# Exploring an antibody interface with an Actinomycetes protein

The target is an unannotated protein from Actinomycetes. Its binding site combines helical surfaces with short loops and mixes hydrophobic and charged side chains.

Target sequence: MTSSDSEAGMSVTRNGTPIVLDTSALLAWLLGETGADVVREAIGPRAVVSAANWAELARKVSDKGIDWPQLRNALVALGLNVEPVTAADAETSATIGERGDGLSLGDRLCIAVGRRLNCNVLTADTAWTQLPGVVLIRRGAGRP

The binder is an antibody Fv, made of heavy and light variable domains.

Starting design: VH: QITLKESGPTLVKPTQTLTLTCTFSGFSLATDIVESSWIRQPPGKALEWLASINILGLTEYNPSLKSRLTVTKDTSKNQVVLTMTNMDPVDTATYYCARTKNFYFIYWGQGTLVTVSS VL: DIQMTQSPSSLSTSVGDRVTITCRASQDVGDEVAWYQQKPGKAPKLLIYDASTLQSGVASRFSGSGSGTDFTFTISSLQPEDVATYFCQQYEYSPPTFGQGTKLEIK

A model of the two together, with the target as the first chain:
């Protein structure tokens, strides 16, 4: 099915496939870290953040003195979607990674949400490098 | 080449309001992912962070100085402006603006010495 | 506020020597520590961030290590142009705070 345009009724088309952002990716963009440009391309109505990562984000920015209500309102205004974590996501998270691999519960829940939504997950965390569907925003040796 | 330059008065009387401007060259505050900060250094003393402003225009202030500080961004002029009220001789310092990542400071302006005295 | 305590406050040594400066945070700051060089009359220059990552364009003789509360900055072989004051900074918690500095001189 294709969308169509007209003068009187320009149709709203869905943006493409959703993309899940973990907390490290969001922080890289917000704080200007390496990889911020990659995250900027994902920010908008397609962007999804699990509720677990949302909680982690709120805590981390508060530690840095950033006013969470103001940041939250700005992110919502940009179209960022907070996705609930389900019991099924929790069960899926138990199958992700290996003991001692450095992945937190929040990391595994984030990846589980990405699998449920059938979309990629952006992260700055290199511990995720061997996981299917994970895209590193990595510092740009050989890229900006 | 990225540069930052502080401008404003070099002498301020006690109780007056200081206004300093940081002008950015080599990148755009409107389109580039840039956080910026103001830091000061009293003569012979440690650096002290004052404030930061991010790409969304959200500001963060040193809690000990928050009631006296305002930072604004004018993307059309590629400038960030610091206002500090009720200046006192203890506020005599070199004031720097800096490009910021995660609250560490990667590029610094040359600094401007502001002396507060009668 | 998190206090960053540097040691020593000053150091005088010879070209070619290894220089070590330490920084202690009053509480755990993970690895969110930066090191700066400030030459007389100049603005600070970032050398190290995230405790051990060398900033682009910085000479390889500079290095950093540590995590938690104890951090070390090293110049492997001192050069004449390294005369400066060196500062640590934490940025894990607001406000970001700086050490008092270490003045490095050459005899």

Binder residues carry the prefix H: or L:, target residues have none, and numbering is sequential along each chain. All structures and outcomes here come from a structural model, so they are plausible predictions that no experiment has checked. Each candidate makes one swap in the running best, which at first is the starting design.

## 1. L:Ser94Thr

What happens when L:Ser94, in CDR-L3, gains a methyl group and becomes threonine?

Prediction: The candidate comes out far behind. Serine rests against Lys64, and its backbone hydrogen-bonds to the backbone of Asp63. With threonine, the model finds no reliable placement for the binder. A branched side chain may be hard to fit where the backbones approach so closely.

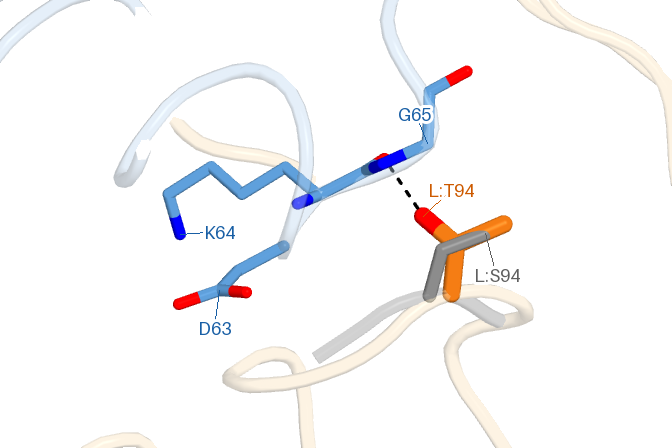
L:Ser94Thr beside Asp63, Lys64 and Gly65, with the old side chain in gray, the new one in orange and target residues in blue. The close-ups each come from a single predicted structure, whose polar contacts are dashed; some don't hold up in repeat predictions, and the text doesn't count them.

## 2. H:Leu58Asn

How does polar asparagine compare with the similarly sized H:Leu58 in CDR-H2?

Prediction: The swap is predicted to weaken binding greatly. Leucine lies against Gln70 and Leu71 on a target helix, whereas the asparagine variant has no dependable bound structure. An amide is probably a poor partner for the hydrocarbon surface of Leu71.

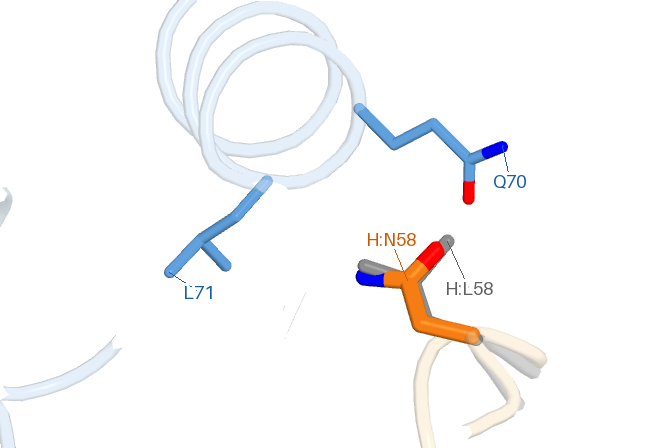
H:Leu58Asn, laid onto the earlier design's pose, near Gln70 and Leu71.

## 3. L:Tyr91Phe

What follows when L:Tyr91, in CDR-L3, becomes phenylalanine, the same ring without the hydroxyl?

Prediction: Predicted binding is much weaker. Tyrosine hydrogen-bonds to Lys64 through its backbone, and after the swap the arrangement of the complex is uncertain. Phenylalanine has the same backbone, so that contact does not explain the loss.

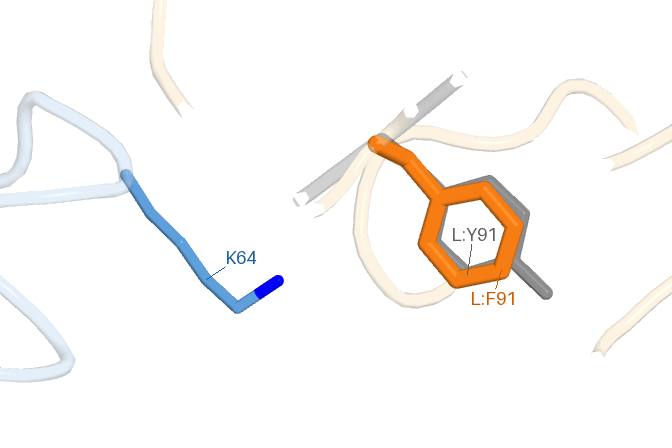
L:Tyr91Phe with the target's Lys64.

## 4. H:Glu35Phe

How does the design respond to aromatic phenylalanine in place of H:Glu35 in CDR-H1?

Prediction: It falls far behind the running best. Glutamate only grazes Leu30 and Leu31, and with phenylalanine the binder cannot be placed with confidence. Although leucines often suit a hydrophobic partner, this spot may lack room for a large, rigid ring.

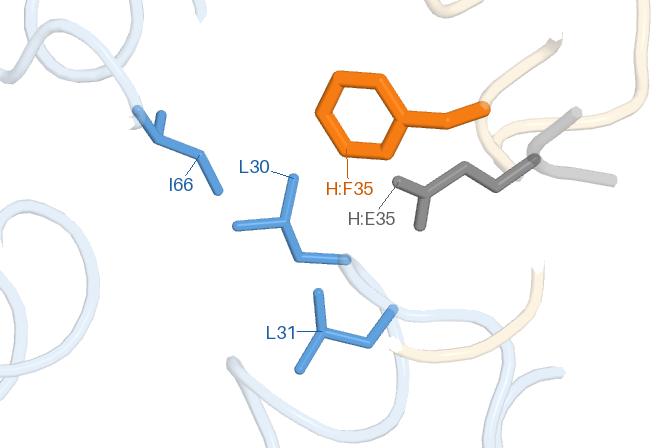
H:Glu35Phe alongside Leu30, Leu31 and Ile66.

## 5. L:Glu32Lys

What does reversing a charge do when L:Glu32, in CDR-L1, becomes lysine?

Prediction: The reversal is predicted to weaken binding sharply. Glutamate forms a salt bridge with Lys64, while the variant yields no trustworthy complex. The likely cause is that an attraction gives way to repulsion between positive side chains.

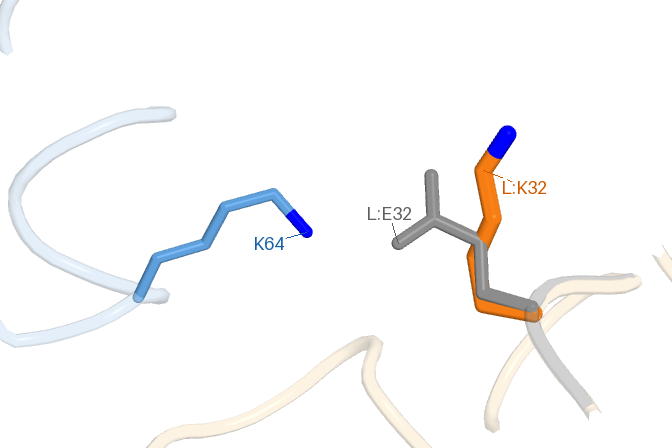
L:Glu32Lys, overlaid on the earlier design's pose, with Lys64.

## 6. H:Glu35Asp

What if H:Glu35 keeps its charge but shortens to aspartate?

Prediction: Predicted binding is about the same, and the running best keeps glutamate. Aspartate brushes Leu30 and Leu31 as glutamate does, and Gly32 as well, while elsewhere H:Phe103 loses contact with Ile66. Neither acid appears to engage this stretch firmly.

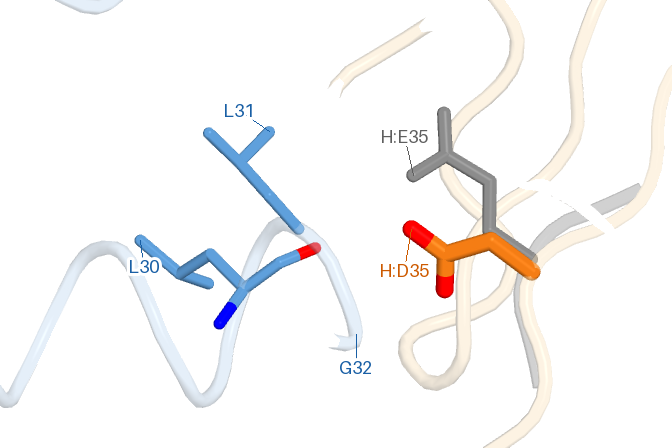
H:Glu35Asp near Leu30, Leu31 and Gly32.

## 7. H:Ile55Val

What comes of trimming H:Ile55, in CDR-H2, to valine?

Prediction: The candidate comes out roughly level, so isoleucine stays. Both side chains sit against Trp29, which suggests that isoleucine's extra carbon adds little to this contact.

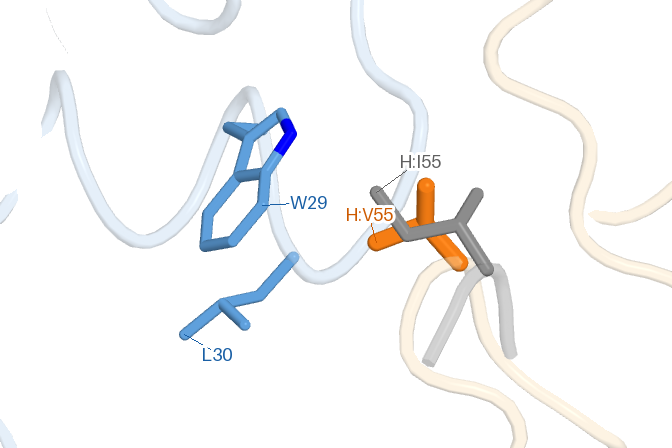
H:Ile55Val beside Trp29 and Leu30.

## 8. H:Lys101Ser

How does small, neutral serine fare in place of H:Lys101 in CDR-H3?

Prediction: Predicted binding is stronger, and this candidate becomes the running best. Lysine lies along the loop residues Gly32 and Glu33, whereas serine hydrogen-bonds to the backbone of Gly32. Glycine leaves its backbone accessible, so a short polar group may suit this loop better than a long, flexible, charged one.

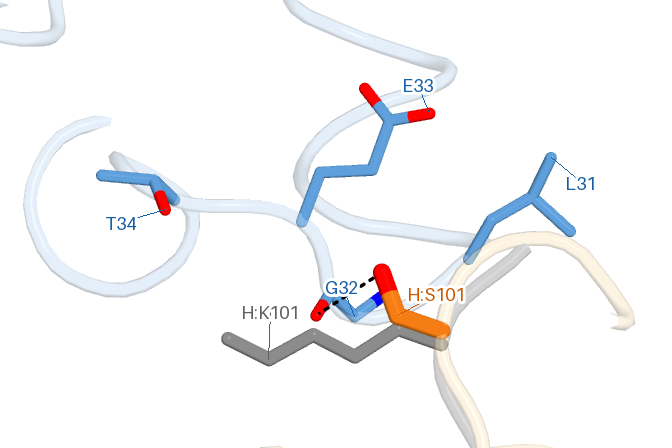
H:Lys101Ser with Leu31, Gly32, Glu33 and Thr34.

## 9. H:Phe103Tyr

What is the effect of adding a hydroxyl to H:Phe103, in CDR-H3, to make tyrosine?

Prediction: This swap comes out far behind. In the running best, phenylalanine leans on Lys64, and tyrosine keeps that contact while also reaching Leu31. The contacts alone do not account for the drop. One possibility is that the hydroxyl is shielded from water without gaining a hydrogen-bond partner.

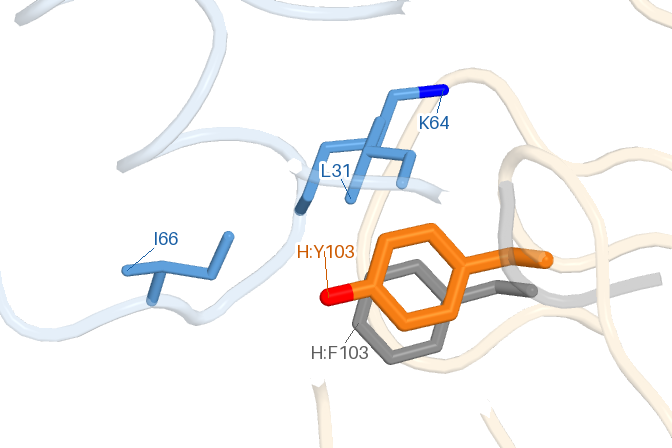
H:Phe103Tyr among Leu31, Lys64 and Ile66.

## 10. L:Tyr93Asp

What happens when aspartate replaces the aromatic L:Tyr93 in CDR-L3?

Prediction: Binding is predicted to be far weaker. Tyrosine rests on Asp63, and the aspartate variant settles into no convincing orientation. The swap probably both removes a broad packing surface and brings negative charges together.

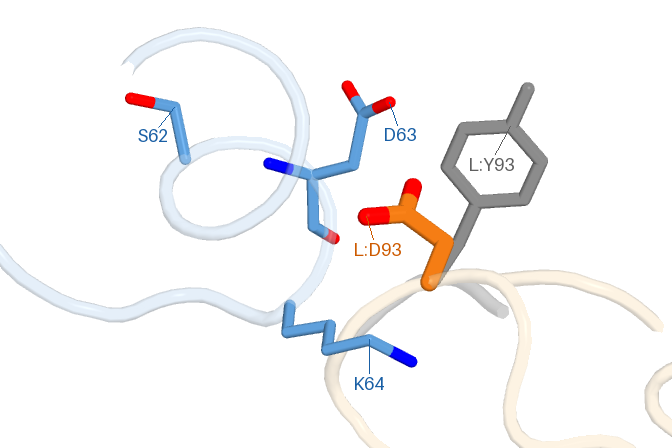
L:Tyr93Asp, placed on the earlier design's pose, near Ser62, Asp63 and Lys64.

## 11. L:Tyr91Gln

How does glutamine, polar but without a ring, serve in place of L:Tyr91?

Prediction: The candidate lands far behind the running best. Tyrosine's backbone bonds to Lys64, but with glutamine the modelled complex is too uncertain to read. Taken with the phenylalanine result, this suggests that neither a ring nor polarity is enough alone.

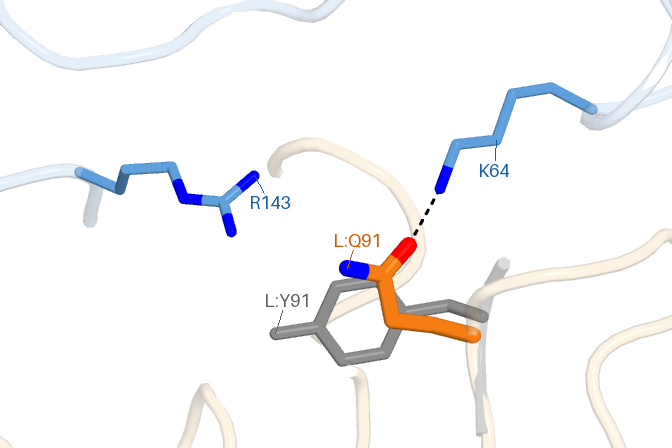
L:Tyr91Gln with Lys64 and Arg143.

## 12. H:Glu35Asn

What if H:Glu35 becomes asparagine, which is both shorter and uncharged?

Prediction: The swap is predicted to strengthen binding, and it joins H:Ser101 in the running best. Glutamate at this stage lies against Leu31, while asparagine hydrogen-bonds to the backbones of Leu30 and Leu31. An amide can donate hydrogen bonds to backbone carbonyls, which a carboxylate or phenyl ring cannot. That may explain why aspartate, despite its similar size, offers no gain in candidate 6.

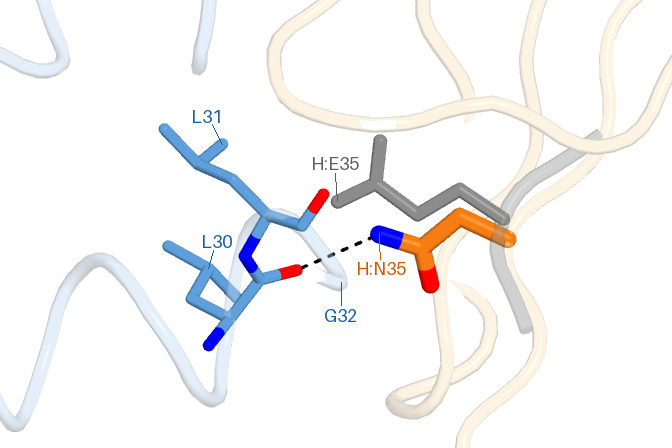
H:Glu35Asn beside Leu30, Leu31 and Gly32.

## 13. L:Tyr91Lys

What does a positive charge do when lysine replaces L:Tyr91?

Prediction: Predicted binding is much weaker. The backbone hydrogen bond to Lys64 survives, but the new charge sits near the positive Lys64 and Arg143. Elsewhere, H:Asn102 loses its hydrogen bond to Lys64, and H:Phe103 parts from Ile66.

Repulsion and these losses seem to outweigh new packing by H:Asn54 on Leu30, H:Glu60 on Gly65 and H:Ser101 on Pro144, as well as the separation of negative L:Glu92 from Asp63. Since neutral replacements also fall far behind, losing tyrosine itself probably matters too.

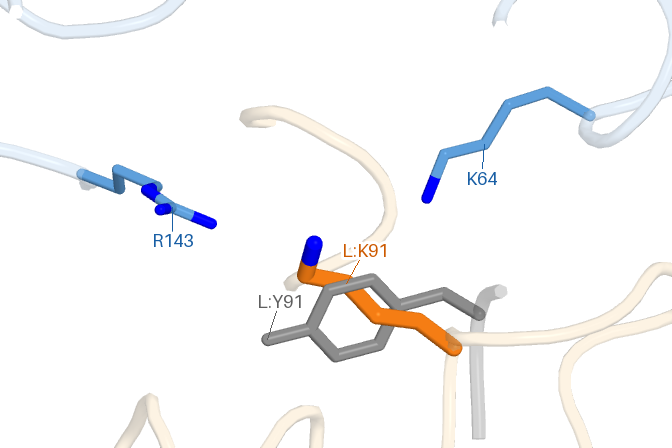
L:Tyr91Lys near Lys64 and Arg143.

## 14. L:Ser94Glu

How does the design fare with longer, acidic glutamate in place of L:Ser94?

Prediction: The swap is predicted to weaken binding severely. Serine pairs backbone to backbone with Asp63 and touches Lys64, whereas glutamate leaves the binding geometry unresolved. Repulsion from Asp63 could contribute, but limited space would explain both this result and that of threonine.

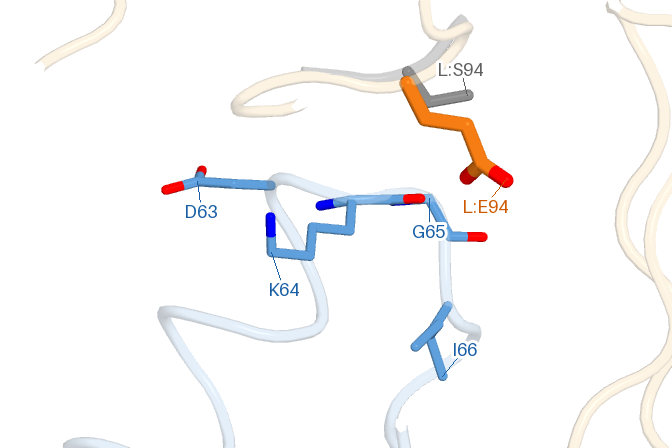
L:Ser94Glu, superimposed on the earlier design's pose, with Asp63, Lys64, Gly65 and Ile66.

## 15. H:Ile55His

What changes when histidine, with its polar aromatic ring, replaces H:Ile55?

Prediction: The candidate comes out ahead and becomes the running best. Like isoleucine, histidine sits against Trp29, but it also hydrogen-bonds to that residue's backbone. Meanwhile, H:Phe103 gains contact with Leu31, and H:Leu56 loses contact with Leu30. The advantage plausibly comes from combining packing with a bond that neither isoleucine's nor valine's side chain can make.

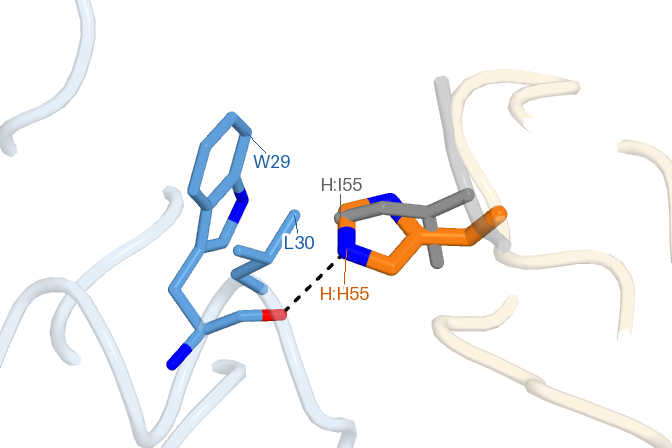
H:Ile55His alongside Trp29 and Leu30.

## 16. H:Thr100Asn

What results from exchanging H:Thr100, in CDR-H3, for another polar residue, asparagine?

Prediction: Predicted binding is essentially unchanged, so the running best keeps threonine. Either residue only skims Leu31 and Gly32, and the amide is probably too distant to bond with them. H:Phe103 loses its packing against Leu31 and Ile66, with little apparent effect.

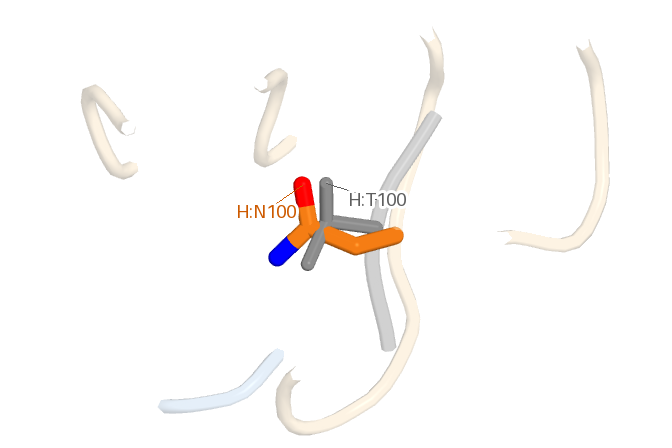
H:Thr100Asn, with no target residue close enough to be drawn.

## The overall best design

Candidate 15 is the overall best, carrying H:Lys101Ser, H:Glu35Asn and H:Ile55His with an unchanged light chain. Its predicted binding is much stronger than that of the starting design, and its interface is modelled with confidence.

Final design: VH: QITLKESGPTLVKPTQTLTLTCTFSGFSLATDIVNSSWIRQPPGKALEWLASINHLGLTEYNPSLKSRLTVTKDTSKNQVVLTMTNMDPVDTATYYCARTSNFYFIYWGQGTLVTVSS VL: DIQMTQSPSSLSTSVGDRVTITCRASQDVGDEVAWYQQKPGKAPKLLIYDASTLQSGVASRFSGSGSGTDFTFTISSLQPEDVATYFCQQYEYSPPTFGQGTKLEIK

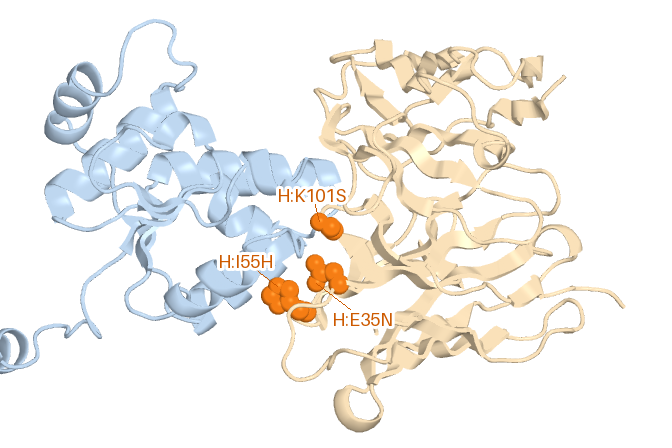
The whole final complex, with the target in pale blue, the binder in pale orange and the side chains that differ from the start as orange spheres.

## What this target wants from a binder

Along the target's backbone from Trp29 to Gly32, the predictions favor compact side chains that can donate hydrogen bonds: H:His55 at Trp29, and H:Asn35 at Leu30 and Leu31. They also favor H:Ser101, although its bond to Gly32 is not among the final design's contacts, so its benefit may partly come from removing lysine.

Around Lys64, they favor keeping the negative L:Glu32 for its salt bridge, H:Phe103 for nonpolar packing and L:Tyr91, whose side-chain role remains unexplained. Beside Asp63, the preference is for aromatic L:Tyr93 and small L:Ser94. Against Gln70 and Leu71, it is for hydrophobic H:Leu58.

Other positions support the modelled interface but are never swapped, so their preferences are unknown. H:Asn102 hydrogen-bonds to Leu31, Glu33 and Lys64, and the backbone of H:Thr31 bonds to Arg40. H:Ile33 covers Ala36, Asp37 and Arg40, while H:Leu56 meets Trp29 and H:Glu60 meets Ile66.

The predictions argue against positive charge near Lys64, further negative charge near Asp63, and extra bulk in place of L:Ser94 or H:Asn35. They also call for care with seemingly conservative swaps, since removing a hydroxyl from L:Tyr91 or adding one to H:Phe103 is predicted to weaken binding greatly.